# A nanobody against an Opitutae plasmid stabilization protein

The target was a plasmid stabilization protein from Opitutae, possibly a single domain of it, and the binder was a 124-residue nanobody (VHH).

Target sequence: MPVELRLSKRFLKSLQKLSDEEHARVEDALIRLQKIWGAPHQHTGLSIRRLHSGYFECRAGLDLRIVYRISLDGLEIVLAGNHDDVRRLLRNE

Starting nanobody: QVQLVESGGGLVQAGGSLRLSCAASERTLSLLAVGWFRQAPGKEREFVAAIGWLGDTTDYADSVKGRFTISRDNNKNTISLQMNSLKPEDTAVYYCAAGPNSRVSRRPEDYDHWGQGTQVTVSS

The predicted pose of the binder on its target:
């Protein structure tokens, strides 16, 4: 059973700034993230990196990242953005 | 903000069909589970149907199973409810609701974003 994703209001707002191509890459990355998390023996990377404050990031493209955290019921998706967007998020944490 | 708009409601004879649509002003519905709920005057809002964010899972209330079909447009931010073999008891305001979760749910409180509703009236 795939892990449940919860899309935060911040994430939904960040999507509105993306081009059609970037939006498609975010969708693809979330599909891959959900499949890997739901299959405990999988090792295929999404360039997952642990961040400060309990966040994780994965790559959705060269200059596009998805920030998420683990919750009791699944994954909370917090932000889609570039390097500067992620730095801004972490600075306020 | 996610803004949902329902369309396709109207007046129809018993045994007829209607197709409802739910669209967002942005592309966010392609990442969210979507549900349809309905409310008749003096009654509580009840679950009708729901579809997961990938379109691979669906759930239906027993009262509509086999008559209603929920579907998702793969590359567009539109979810449809095909309603066949309509009965007078299907008369209600129909609401679409979305997210934030990826999985379907029968509970209205699991959905954060709601449309304003579209009236469906089934006459005998």
């Amino acid at each position: 059973m795939p892990v449940e994703l919860r899309l935060s209001k911040r994430f939904l707002k960040s999507l509105q700034k993306l081009s059609d191509e970037e939006h498609a890459r975010v969708e693809d990355a979330l599909i891959r993230l959900q499949k890997i998390w739901g299959a405990p023996h999988q090792h295929t990377g999404l360039s997952i990196r642990r961040l400060h404050s309990g966040y994780f990031e994965c790559r959705a493209g060269l200059d596009l990242r998805i920030v998420y955290r683990i919750s009791l019921d699944g994954l909370e998706i917090v932000l889609a953005g570039n390097h500067d967007d992620v730095r801004r998020l972490l600075r306020n944490e | 903000q996610v803004q949902l708009v329902e369309s396709g409601g109207g007046l129809v004879q018993a045994g007829g069909s209607l197709r409802l649509s739910c669209a967002a002003s942005e592309r966010t519905l392609s990442l969210l589970a979507v549900g349809w709920f309905r409310q008749a005057p003096g009654k509580e809002r009840e679950f009708v149907a729901a579809i997961g964010w990938l379109g691979d899972t669906t759930d239906y209330a027993d009262s509509v199973k086999g008559r209603f079909t929920i579907s998702r447009d793969n590359n567009k931010n539109t979810i449809s409810l095909q309603m066949n073999s309509l009965k007078p008891e299907d008369t209600a305001v129909y609401y679409c609701a979305a997210g934030p979760n990826s999985r379907v749910s029968r509970r209205p409180e699991d959905y954060d974003h709601w449309g304003q509703g579209t009236q469906v009236t089934v006459s005998s």

The site comprised the target's N-terminal loop (P2–E4), the following strand (L5–L7), and helical residues between F11 and Q34, with a connecting loop at L18 and S19. Numbering is sequential along each chain and follows no antibody scheme.

However believable they look, the structures and binding effects described here were computed, not measured. A script chose the substitutions, and each design was built on and compared with the incumbent, the best design up to that point.

## 1. L31R and D112R

Combining L31R in CDR1 with D112R in CDR3 was predicted to diminish binding sharply. L31 had rested against target F11, L15, H23 and E27, whereas D112 had no steady contact. The variant could not be placed reliably on the target. A charge may have suited that partly hydrophobic patch poorly, but the two effects could not be separated. The starting design remained the incumbent.

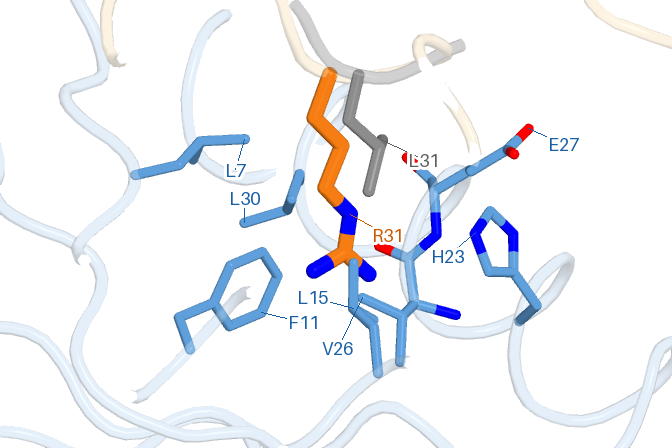
L31R near target F11, L15, H23 and E27, with the variant laid onto the earlier pose (old side chain gray, new orange, target residues blue). Throughout, dashed lines are the polar contacts of just the one model drawn; the text goes by what most predictions agree on, which may be fewer bonds.

## 2. L31A

L31A badly underperformed in silico and was dropped. Again no trustworthy pose emerged. Alanine adds no charge, so losing leucine's nonpolar bulk against target F11 and L15 was apparently enough to unsettle the complex.

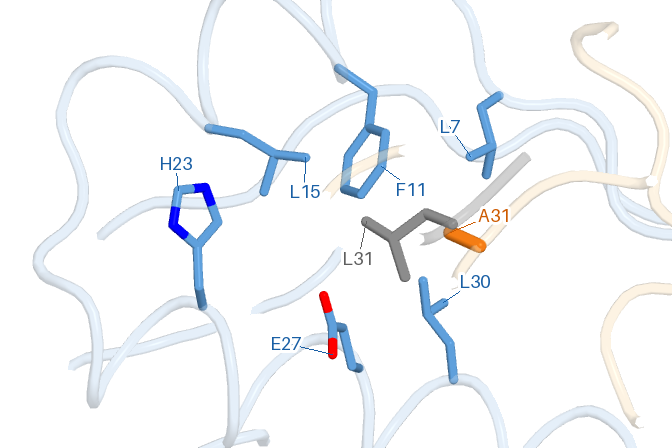
L31A beside target F11, L15, H23 and E27.

## 3. L54V

In CDR2, L54V was expected to reduce affinity. Leucine had lain against target I31, while valine met the more polar Q34, and binder T28 lost touch with target L12. The shorter side chain probably could not reach its hydrophobic partner, and L54 stayed.

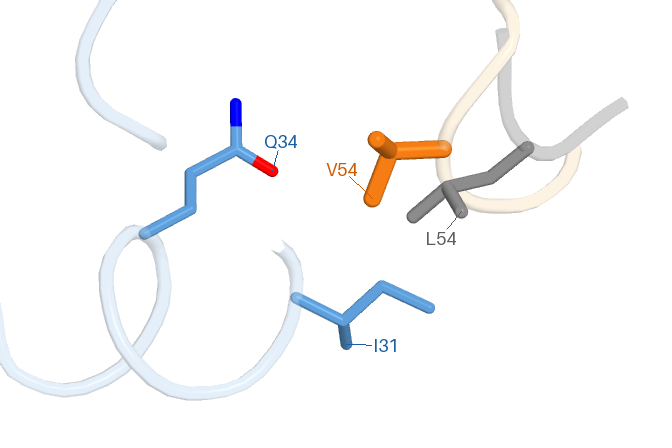
L54V with target I31 and Q34.

## 4. R103N

The CDR3 substitution R103N was predicted to boost binding and gave a new incumbent. Arginine had formed a salt bridge with target E4 and a hydrogen bond to the target's P2 backbone. Asparagine kept the P2 bond and stayed against E4, replacing the salt bridge with two hydrogen bonds, one involving backbone. Elsewhere, binder L31 gained target L7, and binder R27 lost a backbone hydrogen bond to target H23. A compact polar group seemed to fit here better than a long, flexible cation.

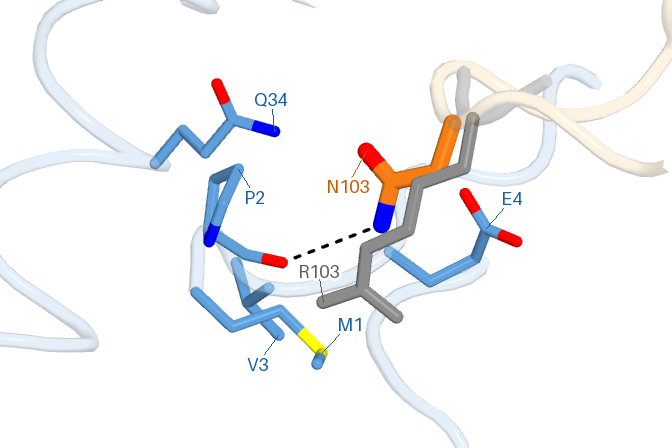
R103N beside target P2, V3 and E4.

## 5. H113Q

H113Q, in CDR3, left predicted binding essentially unchanged and was not kept. Histidine had only grazed target L12, and glutamine found no steady partner. A new hydrogen bond from binder S30 to target H23 accompanied the loss of one from binder N103 to target E4.

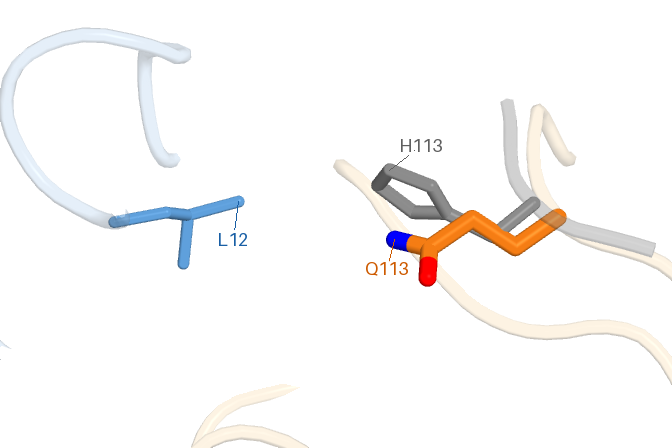
H113Q near target L12.

## 6. L54W

L54W was expected to hurt considerably. Tryptophan still touched target I31, but binder L31 and L32 both lost target L7, and binder W53 lost a hydrogen bond to target Q34. The large ring plausibly displaced its neighbors. Taken with the valine result, this suggested a space suited to leucine, which was retained.

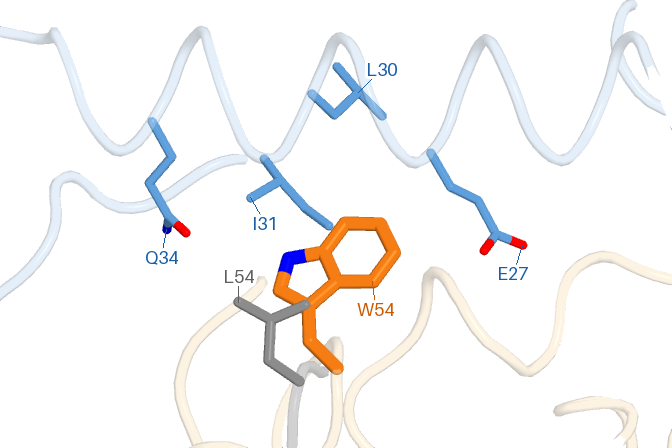
L54W among target E27, L30, I31 and Q34.

## 7. N101S

With N101S in CDR3, the design outperformed the incumbent in silico and replaced it. Asparagine had simply leaned on target E4, whereas serine also hydrogen-bonded to it. However, binder N103 gave up both of its E4 hydrogen bonds and binder P100 lost target R6, so the contacts alone did not clearly explain the gain.

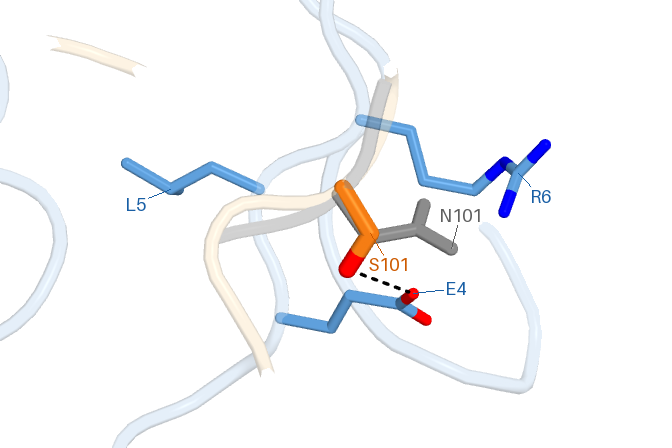
N101S alongside target E4, L5 and R6.

## 8. L31E

L31E was predicted to diminish binding severely and was discarded. Leucine had contacted target L7, F11, H23 and E27. With glutamate the nanobody adopted a different pose, in which E31 formed a salt bridge with target R50 and lay against target F56. A carboxylate was presumably unwelcome among hydrophobic residues and beside the acidic E27.

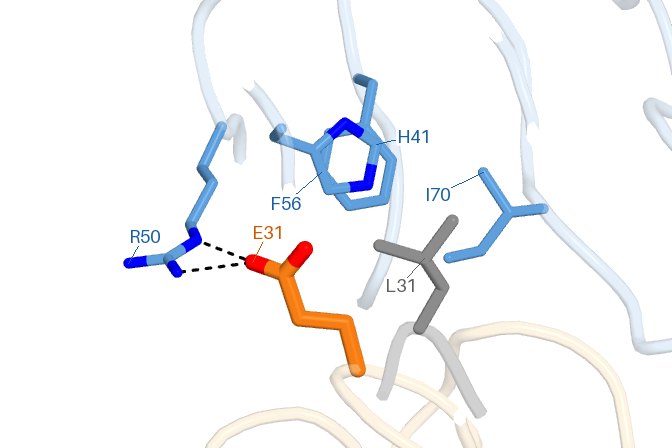
L31E near target R50 and F56, with the old binder laid onto the new pose.

## 9. S30N

The CDR1 substitution S30N made no appreciable difference to expected affinity. Serine had hydrogen-bonded to target E27, which asparagine merely brushed, so that bond seemed to contribute little. S30 stayed.

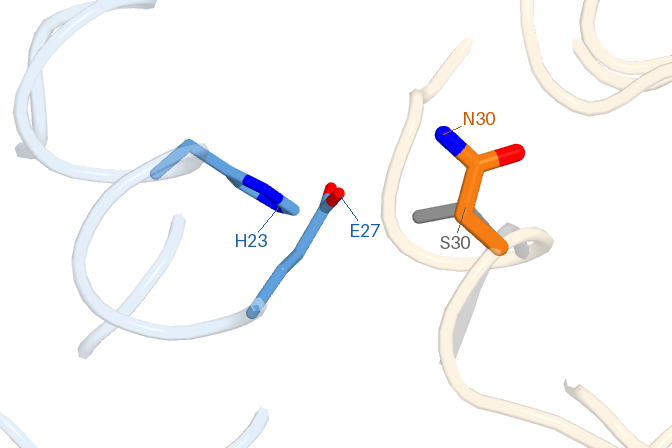
S30N near target H23 and E27.

## 10. P100I

P100I, in CDR3, underperformed in silico and was set aside. Both residues made the same main-chain hydrogen bond with target L7, leaving the contacts silent on the cause. A bulky nonpolar side chain may have been a poor neighbor for target R6.

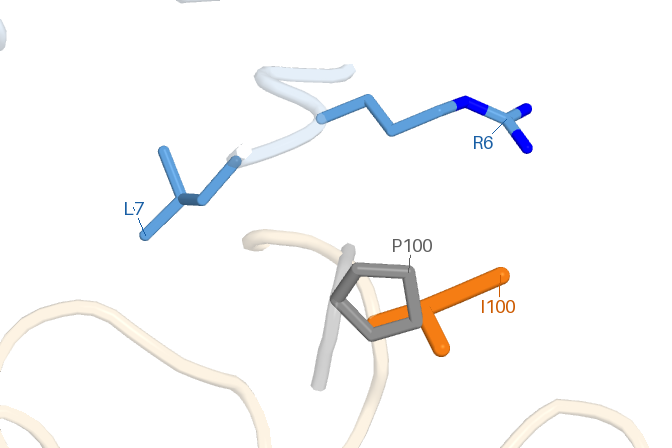
P100I beside target R6 and L7.

## 11. P108A

P108A was expected neither to help nor to hurt. Neither proline nor alanine at this CDR3 position made steady contact with the target, and the incumbent stood.

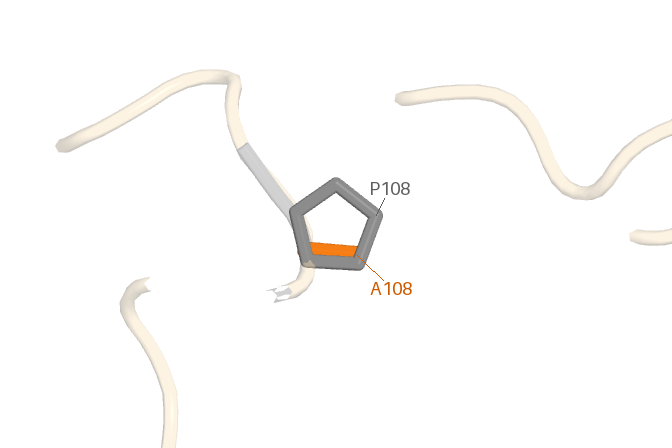
P108A, with no target residue close enough to be drawn.

## 12. S101K

Predicted binding held about level with S101K, which was not adopted. Lysine stayed against target E4 but lost serine's hydrogen bond and formed no salt bridge. Binder S102 picked up hydrogen bonds to E4, and binder P100 regained target R6. Neighboring CDR3 residues could apparently share the task of engaging E4.

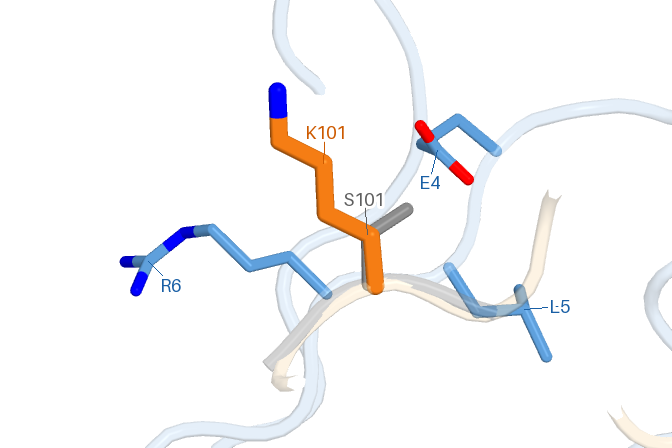
S101K alongside target E4, L5 and R6.

## 13. L31S

L31S was expected to reduce affinity greatly. Where leucine had met target L7, F11, H23 and E27, serine only skimmed L7 and E27. Binder T28 also lost target L15, and binder N103 lost its bond to the target's P2 backbone. Like the other replacements here, serine lacked the large nonpolar side chain this patch seemed to need, so L31 stayed.

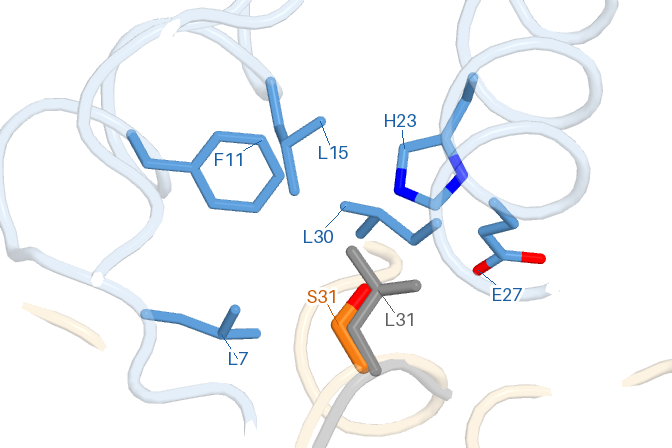
L31S facing target L7, F11, H23 and E27.

## 14. L29F and P100D

Together, L29F in CDR1 and P100D in CDR3 were predicted to boost binding, and both were carried forward. Position 29 had no steady target contact before or after. D100 preserved the main-chain bond with target L7 and added a salt bridge to target R6. That charge pairing offered a plausible explanation, but F29 could have helped shape CDR1, and neither substitution was tested alone.

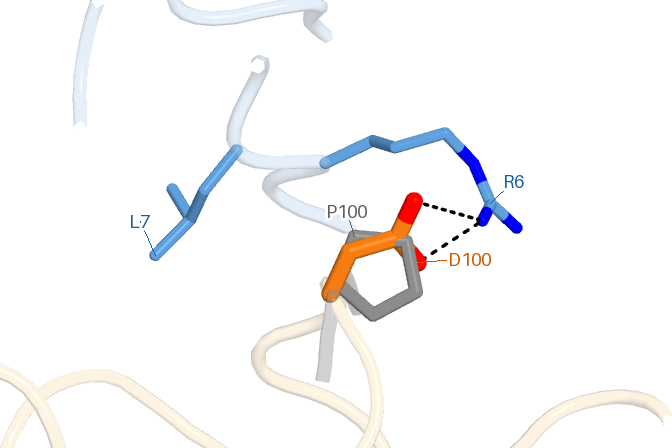
P100D beside target R6 and L7.

## 15. D100W

D100W fell far short of the incumbent in silico and was rejected. Tryptophan kept the main-chain bond with target L7 and reached target L12, but forfeited the salt bridge to target R6. As with isoleucine, hydrophobic bulk appeared to suit this position poorly.

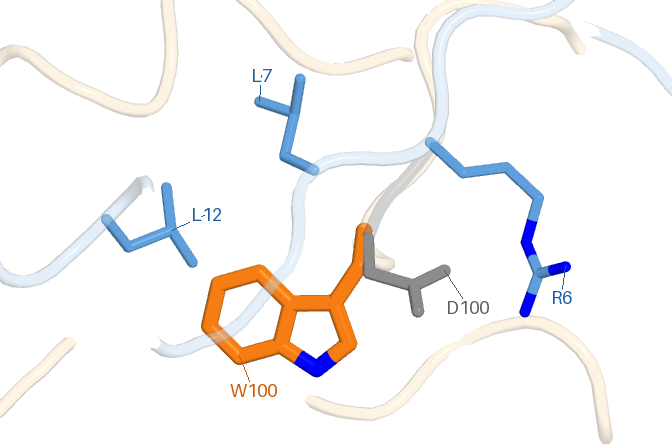
D100W with target R6, L7 and L12.

## 16. A33M

A33M, in CDR1, was expected to enhance affinity and was kept. Neither residue made steady contact with the target. Binder D100 gained target L12, while binder T28 lost it and binder L31 and L32 lost target L7. These shifts did not account for the improvement, though methionine may have supported the loops from within the nanobody.

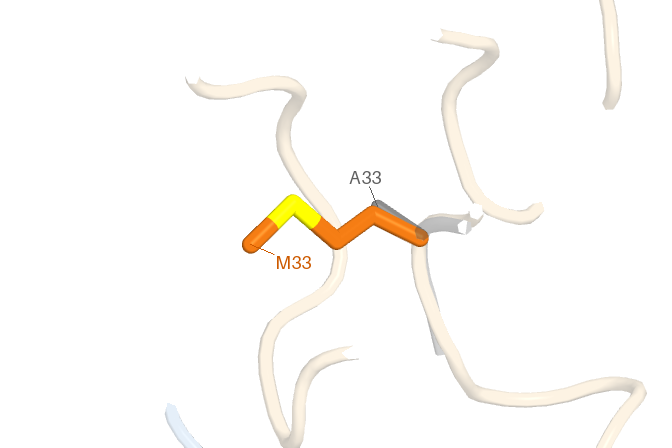
A33M, with no target residue near enough to be drawn.

## The resulting design

The best design overall carried L29F, A33M, P100D, N101S and R103N. It far outperformed the starting nanobody in silico, and its interface was predicted with confidence.

Final nanobody: QVQLVESGGGLVQAGGSLRLSCAASERTFSLLMVGWFRQAPGKEREFVAAIGWLGDTTDYADSVKGRFTISRDNNKNTISLQMNSLKPEDTAVYYCAAGDSSNVSRRPEDYDHWGQGTQVTVSS

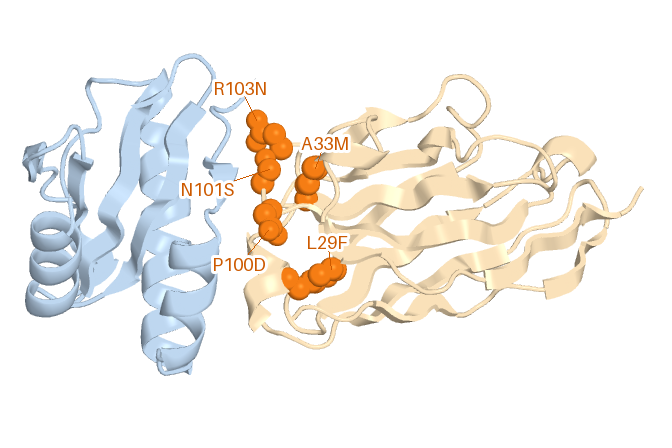
The whole final complex, with the target pale blue, the binder pale orange and side chains that differ from the start as orange spheres.

## What this target wants from a binder

The predictions favored leucine at binder position 31, against target F11 and E27, and at position 54, against target I31. Binder W53 covered target L5, L30, I31 and Q34, while binder R27 formed a salt bridge with target D20 and hydrogen bonds to H23 and the L15 and L18 backbones. Neither W53 nor R27 was varied.

Along the target's strand, the models favored main-chain pairing of binder positions 100 and 102 with target L7 and L5. Compact polar side chains suited this stretch: aspartate at 100, serine at 101 (where lysine did about as well) and asparagine at 103, the last two meeting target E4. The salt bridge from D100 to target R6 was not among the final contacts, so its importance remained uncertain. Away from the interface, M33 was favored, as was F29 in combination with D100.

The predictions argued against small or charged residues at binder position 31, a shorter or much larger side chain at 54, and bulky hydrophobic residues at 100.